Researcher: The target is nicotinamide-nucleotide adenylyltransferase from Thermoproteaceae, an enzyme of NAD biosynthesis, and the binder is a 79-residue minibinder.

Target sequence: MRPLFIGRFQPVHLGHLSAIEWVLKQDGVDRVIVGIGSSNQSFTFKNPFTAGERIDMLTEALDSINVKYSICTIPDTGGLASIWFSYVRNYCPSFDLIYSNDEFTRLALSYWKIPVFNTPLFNKEKLSGTNIRLLMALGKKEWTSLVPEPVREFIERINGVERVRKLAVIEGVVKE

Starting design: STDQEILQGLQQRALADADEQLANYDRGEPDPGSGKKLTPEEADAFRKARAEILAYHPDDKDDPPVIAALTVIFDWFDN

What is the site like?

Modeller: It is mostly helical. The binder's first and third helices cover a hydrophobic patch around target Leu134 and Leu138, while binder Asp3, Asp63 and Asp78 form salt bridges with target Arg165, Lys140 and Arg133, respectively. All structures and outcomes here are computed predictions, untested by experiment.

Researcher: In the first step, does I67V/F74Y make the binder less effective?

Modeller: Yes, it is predicted to be less effective. Binder Ile67 rests against target Leu135, Leu138 and Lys140, but the shorter valine reaches only Leu135. Binder Ile6 also loses target Leu138, while the tyrosine keeps the phenylalanine's contact with target Leu134. Thinner packing is the likely cost, though neither mutation is isolated.

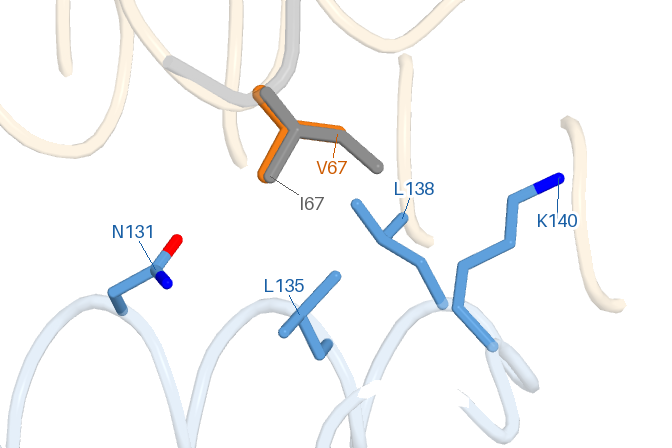
I67V beside target Leu135, Leu138 and Lys140, with the old side chain gray, the new one orange and target residues blue. The close-ups each come from a single predicted structure, whose polar contacts are dashed; the text follows the consensus of the predictions, so the two can differ.

Researcher: Verdict on G9V/F74T?

Modeller: Highly detrimental, by prediction. Binder Gly9 only grazes the target's C-terminal tail, and binder Phe74 lies against target Leu134. The variant cannot be placed reliably, so crowding by valine and loss of the aromatic ring are both just possible causes.

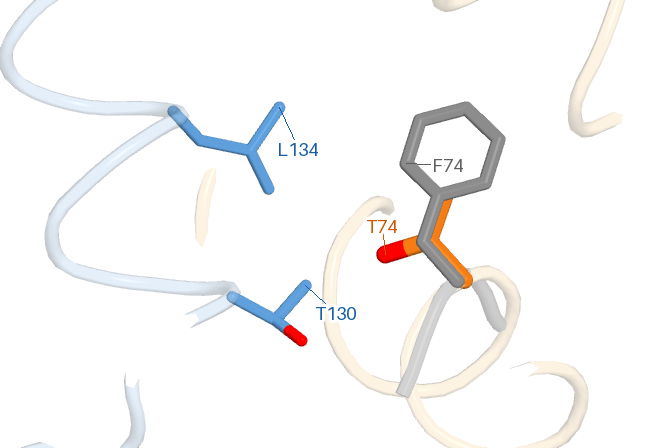
F74T overlaid on the earlier pose, with target Thr130 and Leu134.

Researcher: Is the I6M/R13M variant going to bind worse?

Modeller: Yes, worse in the model. Binder Ile6 contacts target Ala137, Leu138, Val169 and Val174; methionine keeps Leu138 and trades the rest for Ala168 and Val173. Binder Met13 settles against target Val173, which the arginine only brushed. Branched isoleucine may fit this patch better than flexible methionine.

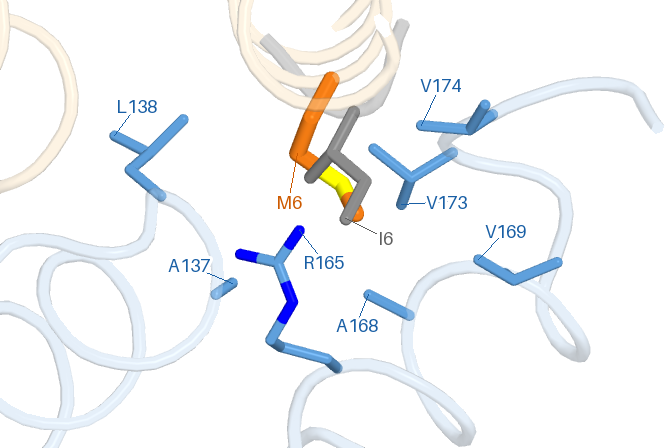
I6M among target Ala137, Leu138, Ala168, Val169 and Val173.

Researcher: What does T71N do to the strength of the complex?

Modeller: Nothing notable is predicted. Binder Thr71 touches target Thr130 and hydrogen-bonds to target Asn131. Asparagine leaves the former and bonds to the latter's backbone, while binder Leu70 gains target Leu134. It looks like an even trade between small polar residues, and it is not kept.

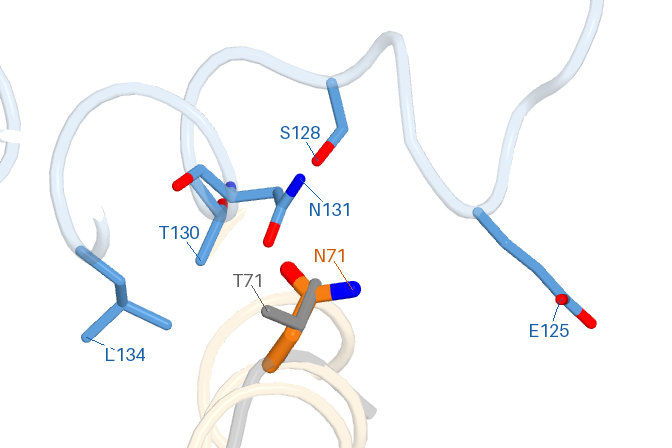
T71N near target Thr130, Asn131 and Leu134.

Researcher: Does G9R/T71E/D78E make the binder less effective?

Modeller: Yes, far less by prediction, with no dependable pose. Binder Asp78 touches target Lys46, hydrogen-bonds to Thr130 and pairs with Arg133. Glutamate keeps the charge but might overreach that arrangement. The new charges at binder positions 9 and 71 could equally be responsible.

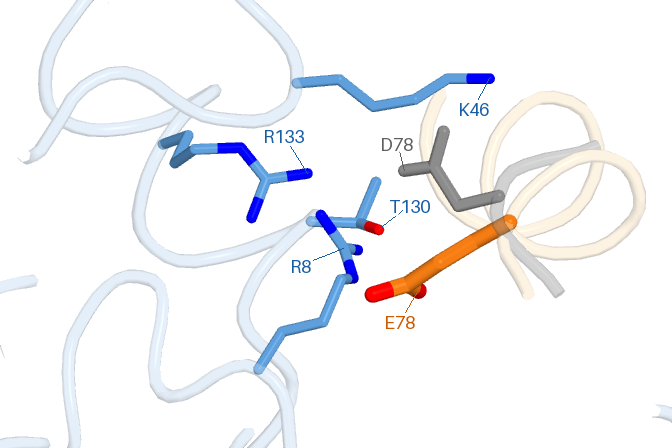
D78E overlaid on the earlier pose, with target Arg8, Lys46, Thr130 and Arg133.

Researcher: Verdict on E5V?

Modeller: Neutral in the model, and not carried forward. Binder Glu5 skims target Val174, and valine makes no lasting contact, so the position seems to contribute little.

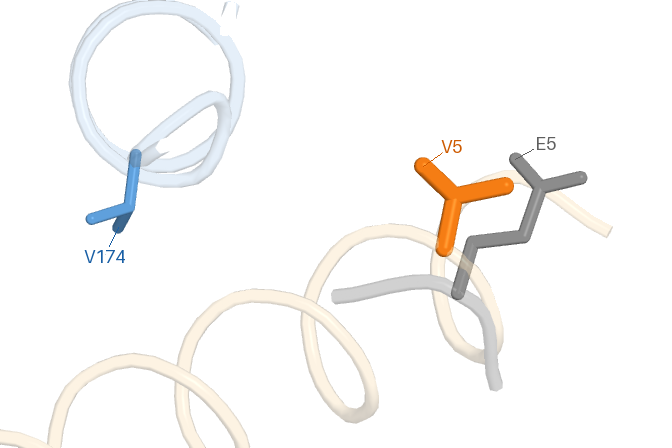
E5V with target Val174.

Researcher: Will I6T/Q12V/L70Y bind worse?

Modeller: Yes, much worse is the prediction, and its placement is uncertain. Threonine puts a smaller, polar group where binder Ile6 meets the hydrophobic patch, a plausible cost. Binder Gln12 and Leu70 only brush target Lys175 and Leu134, respectively, but their replacements may matter too.

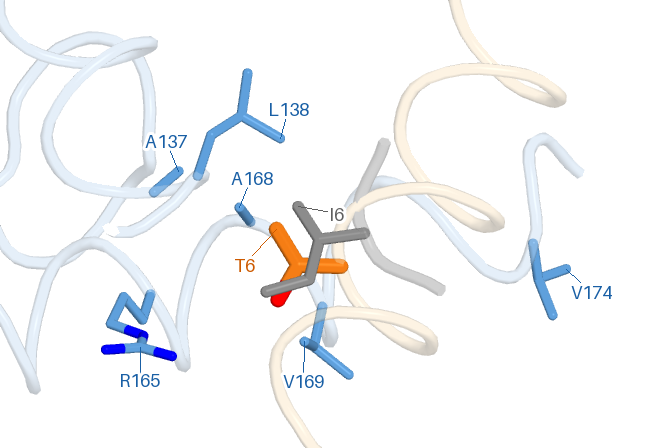
I6T with target Ala137, Leu138, Val169 and Val174.

Researcher: What does G9M/I67H/D75N do to the complex?

Modeller: It is expected to weaken it greatly, and no clear pose emerges. Histidine is more polar than binder Ile67 and may suit the target's leucines poorly. Binder Asp75, which hydrogen-bonds to target Thr130, also loses its charge, and binder position 9 gains bulk, so the cause is unresolved.

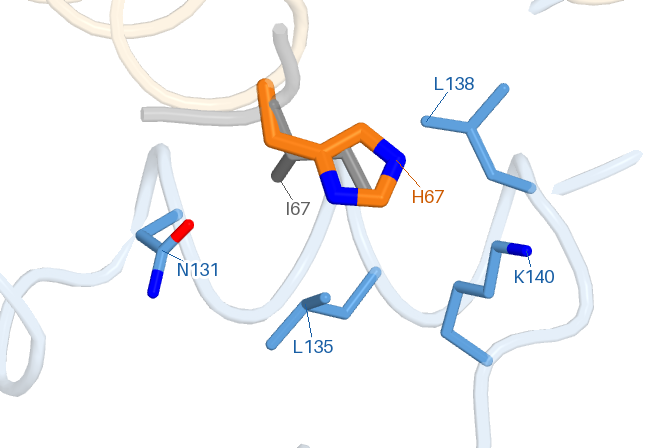
I67H with target Leu135, Leu138 and Lys140.

Researcher: Does I6W/G9Y/N79I render the binder less effective?

Modeller: Yes, far less in the model, which cannot position it with confidence. Large rings replacing binder Ile6 and Gly9 could crowd the target around Val169 and Val174. Binder Asn79 hardly reaches target Asp102 and Phe104, and its share is unknown.

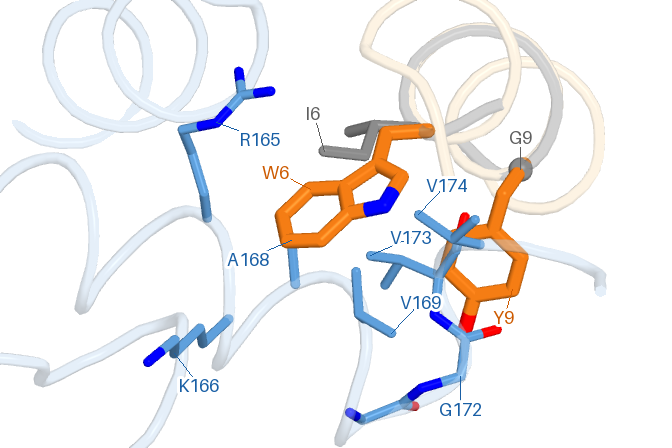
I6W and G9Y overlaid on the earlier pose, with target Val169, Val173 and Val174.

Researcher: Verdict on D3T/T71Y?

Modeller: Severely detrimental, as computed, with no trustworthy pose. Threonine cannot reproduce binder Asp3's salt bridge to target Arg165, and tyrosine may be too large for binder Thr71's place against target Thr130 and Asn131.

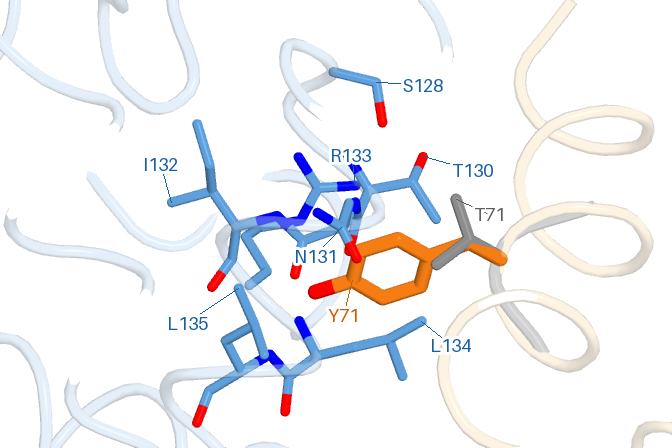
T71Y overlaid on the earlier pose, with target Thr130, Asn131 and Leu134.

Researcher: Is L10Q going to bind worse?

Modeller: Yes, it is predicted to bind far worse. Binder Leu10 nestles against target Leu134, Leu138 and Val173, with a backbone hydrogen bond to the last. Glutamine alone is enough to leave no reliable pose, which suggests this patch does not readily bury a polar amide.

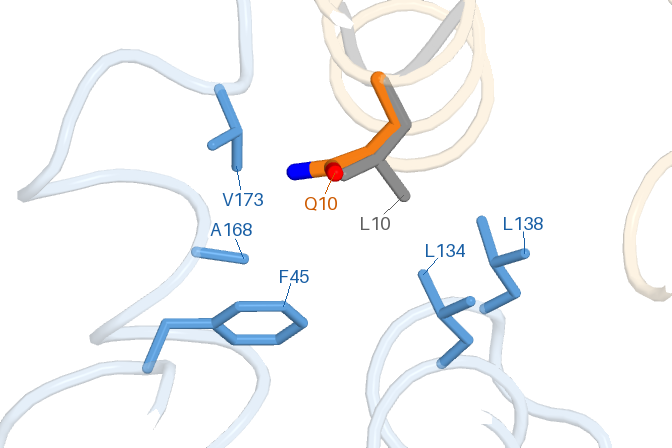
L10Q overlaid on the earlier pose, with target Leu134, Leu138 and Val173.

Researcher: What does D3N/L10R/I67N do to the complex?

Modeller: It weakens it sharply in the model, leaving the pose unsettled. The binder loses the charge that pairs with target Arg165, and two of its hydrophobic contacts with target Leu138 give way to charged or polar side chains. Given the previous step, losing binder Leu10 might be enough.

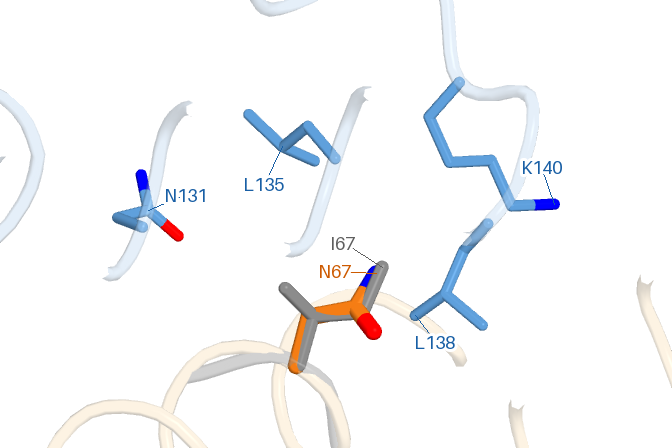
I67N overlaid on the earlier pose, with target Leu135, Leu138 and Lys140.

Researcher: Does L7I/G9N make the binder less effective?

Modeller: Yes, less effective by prediction. Binder residue 7 touches target Leu138 either way. Binder Asn9 adds a hydrogen bond to the backbone of target Val169 and touches Gly172, but binder Ile67 loses target Lys140. These contacts do not clearly explain the decline. The starting sequence remains the best design so far.

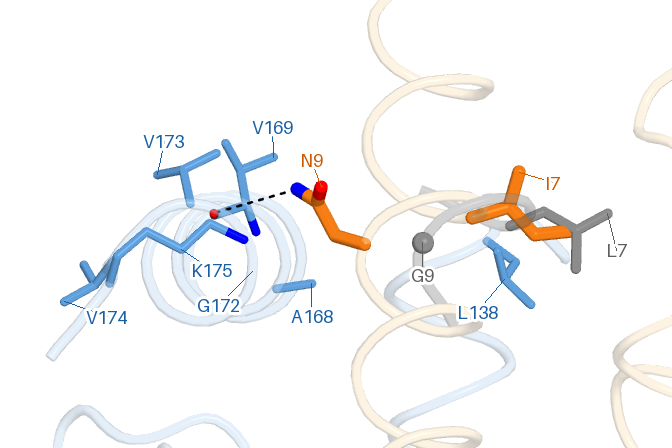
L7I and G9N with target Leu138, Val169 and Gly172.

Researcher: Verdict on A16E/L38M?

Modeller: Predicted to be beneficial, making this the best design so far. Neither binder position, 16 in the first helix or 38 in a loop, steadily contacts the target before or after. Elsewhere, binder Leu70 gains target Leu134, and binder Asp78 and Asn79 gain backbone hydrogen bonds with target Arg8 and Phe104, respectively. The effect may be indirect, and neither mutation can take sole credit.

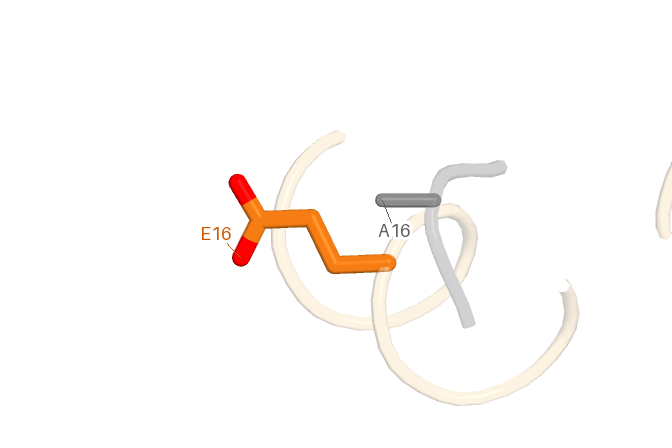
A16E, with no target residue close enough to draw.

Researcher: Added to that, is P64D/T71N/F74Y going to bind worse?

Modeller: No, better in the model, and all three third-helix mutations are kept. Binder Asn71 hydrogen-bonds to both the backbone and side chain of target Asn131, and touches Leu134 in place of Thr130. Binder Tyr74 retains target Leu134 and adds Phe45. Binder position 64 makes no steady contact either way.

These gains may outweigh the losses: binder Ile6 leaves target Leu138, binder Ile67 leaves target Leu135, and binder Asp75 loses its hydrogen bond to target Thr130. Since T71N alone was neutral and F74Y was part of a worse design, the benefit could depend on the combination, the new background or P64D.

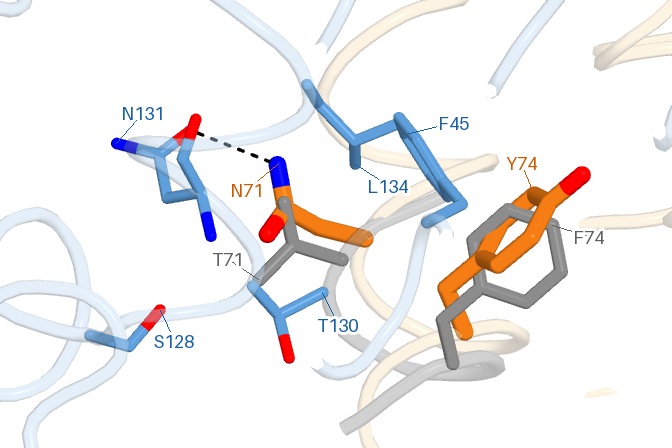
T71N and F74Y with target Phe45, Asn131 and Leu134.

Researcher: What does I6V/L10Y/E16Q do to the complex?

Modeller: It is predicted to weaken it greatly, with no convincing pose, and is dropped. In the best design so far, binder Ile6 meets target Ala137, Arg165 and Val169, and binder Leu10 meets target Phe45, Leu134 and Leu138. Valine may underfill one space while tyrosine overfills the other. Binder Glu16, which grazes target Lys175, also loses its charge.

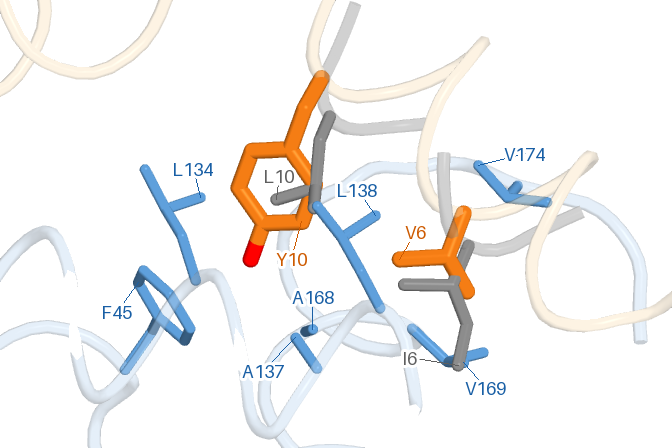
I6V and L10Y with target Phe45, Leu134, Leu138 and Val169.

Researcher: Does D17K render the binder less effective?

Modeller: No, more effective by prediction, and it is kept. Binder Asp17, in the first helix, has no steady contact, whereas lysine forms a salt bridge with target Glu171. Its longer reach and opposite charge probably explain the gain. Binder Ile6 also regains target Leu138, while binder Leu10 trades that residue for target Ala168 and Glu171.

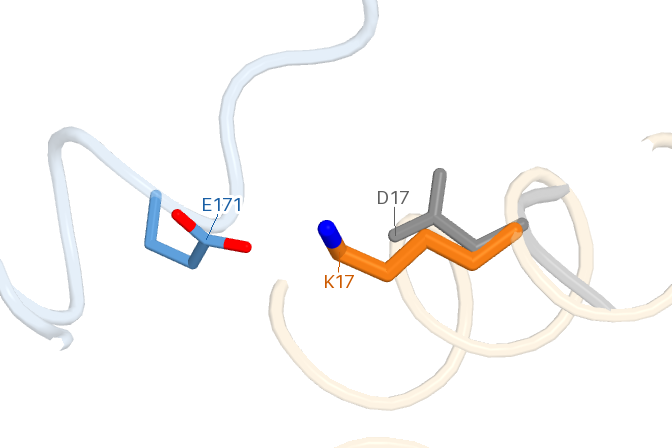
D17K with target Glu171.

Researcher: Which design is best overall?

Modeller: The one carrying A16E/D17K/L38M/P64D/T71N/F74Y. It is predicted to be far better than the start, with a confidently modelled interface.

Final design: STDQEILQGLQQRALEKADEQLANYDRGEPDPGSGKKMTPEEADAFRKARAEILAYHPDDKDDDPVIAALNVIYDWFDN

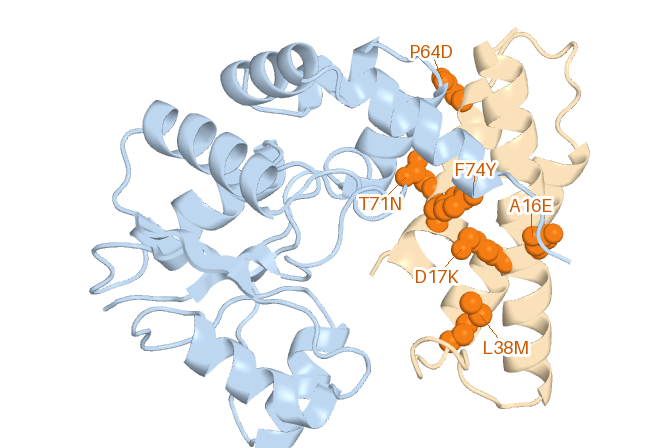
The final complex, with the target pale blue, the binder pale orange and side chains that differ from the start as orange spheres.

Researcher: So what does this target want from a binder?

Modeller: The predictions favor a hydrophobic centre of medium-sized side chains. Binder Ile6, Leu7 and Ile67 cover target Leu138, binder Leu70 covers target Leu134, and binder Leu10 lies against target Phe45 and Ala168. Alongside, they favor a small hydrogen-bonding residue at binder position 71, facing target Asn131, and an aromatic at 74, where tyrosine ends up touching target Phe45 and hydrogen-bonding to target Glu171.

Around the rim, they favor complementary charges: binder Asp3, Asp63 and Asp78 opposite target Arg165, Lys140 and Arg133, and binder Arg13 and Lys17 opposite target Glu171.

The clearest thing to avoid is a polar replacement for binder Leu10. Every design replacing binder Asp3, Ile6, Gly9 or Ile67 is also predicted to bind worse, but those mutations always come with others, so those warnings are less certain.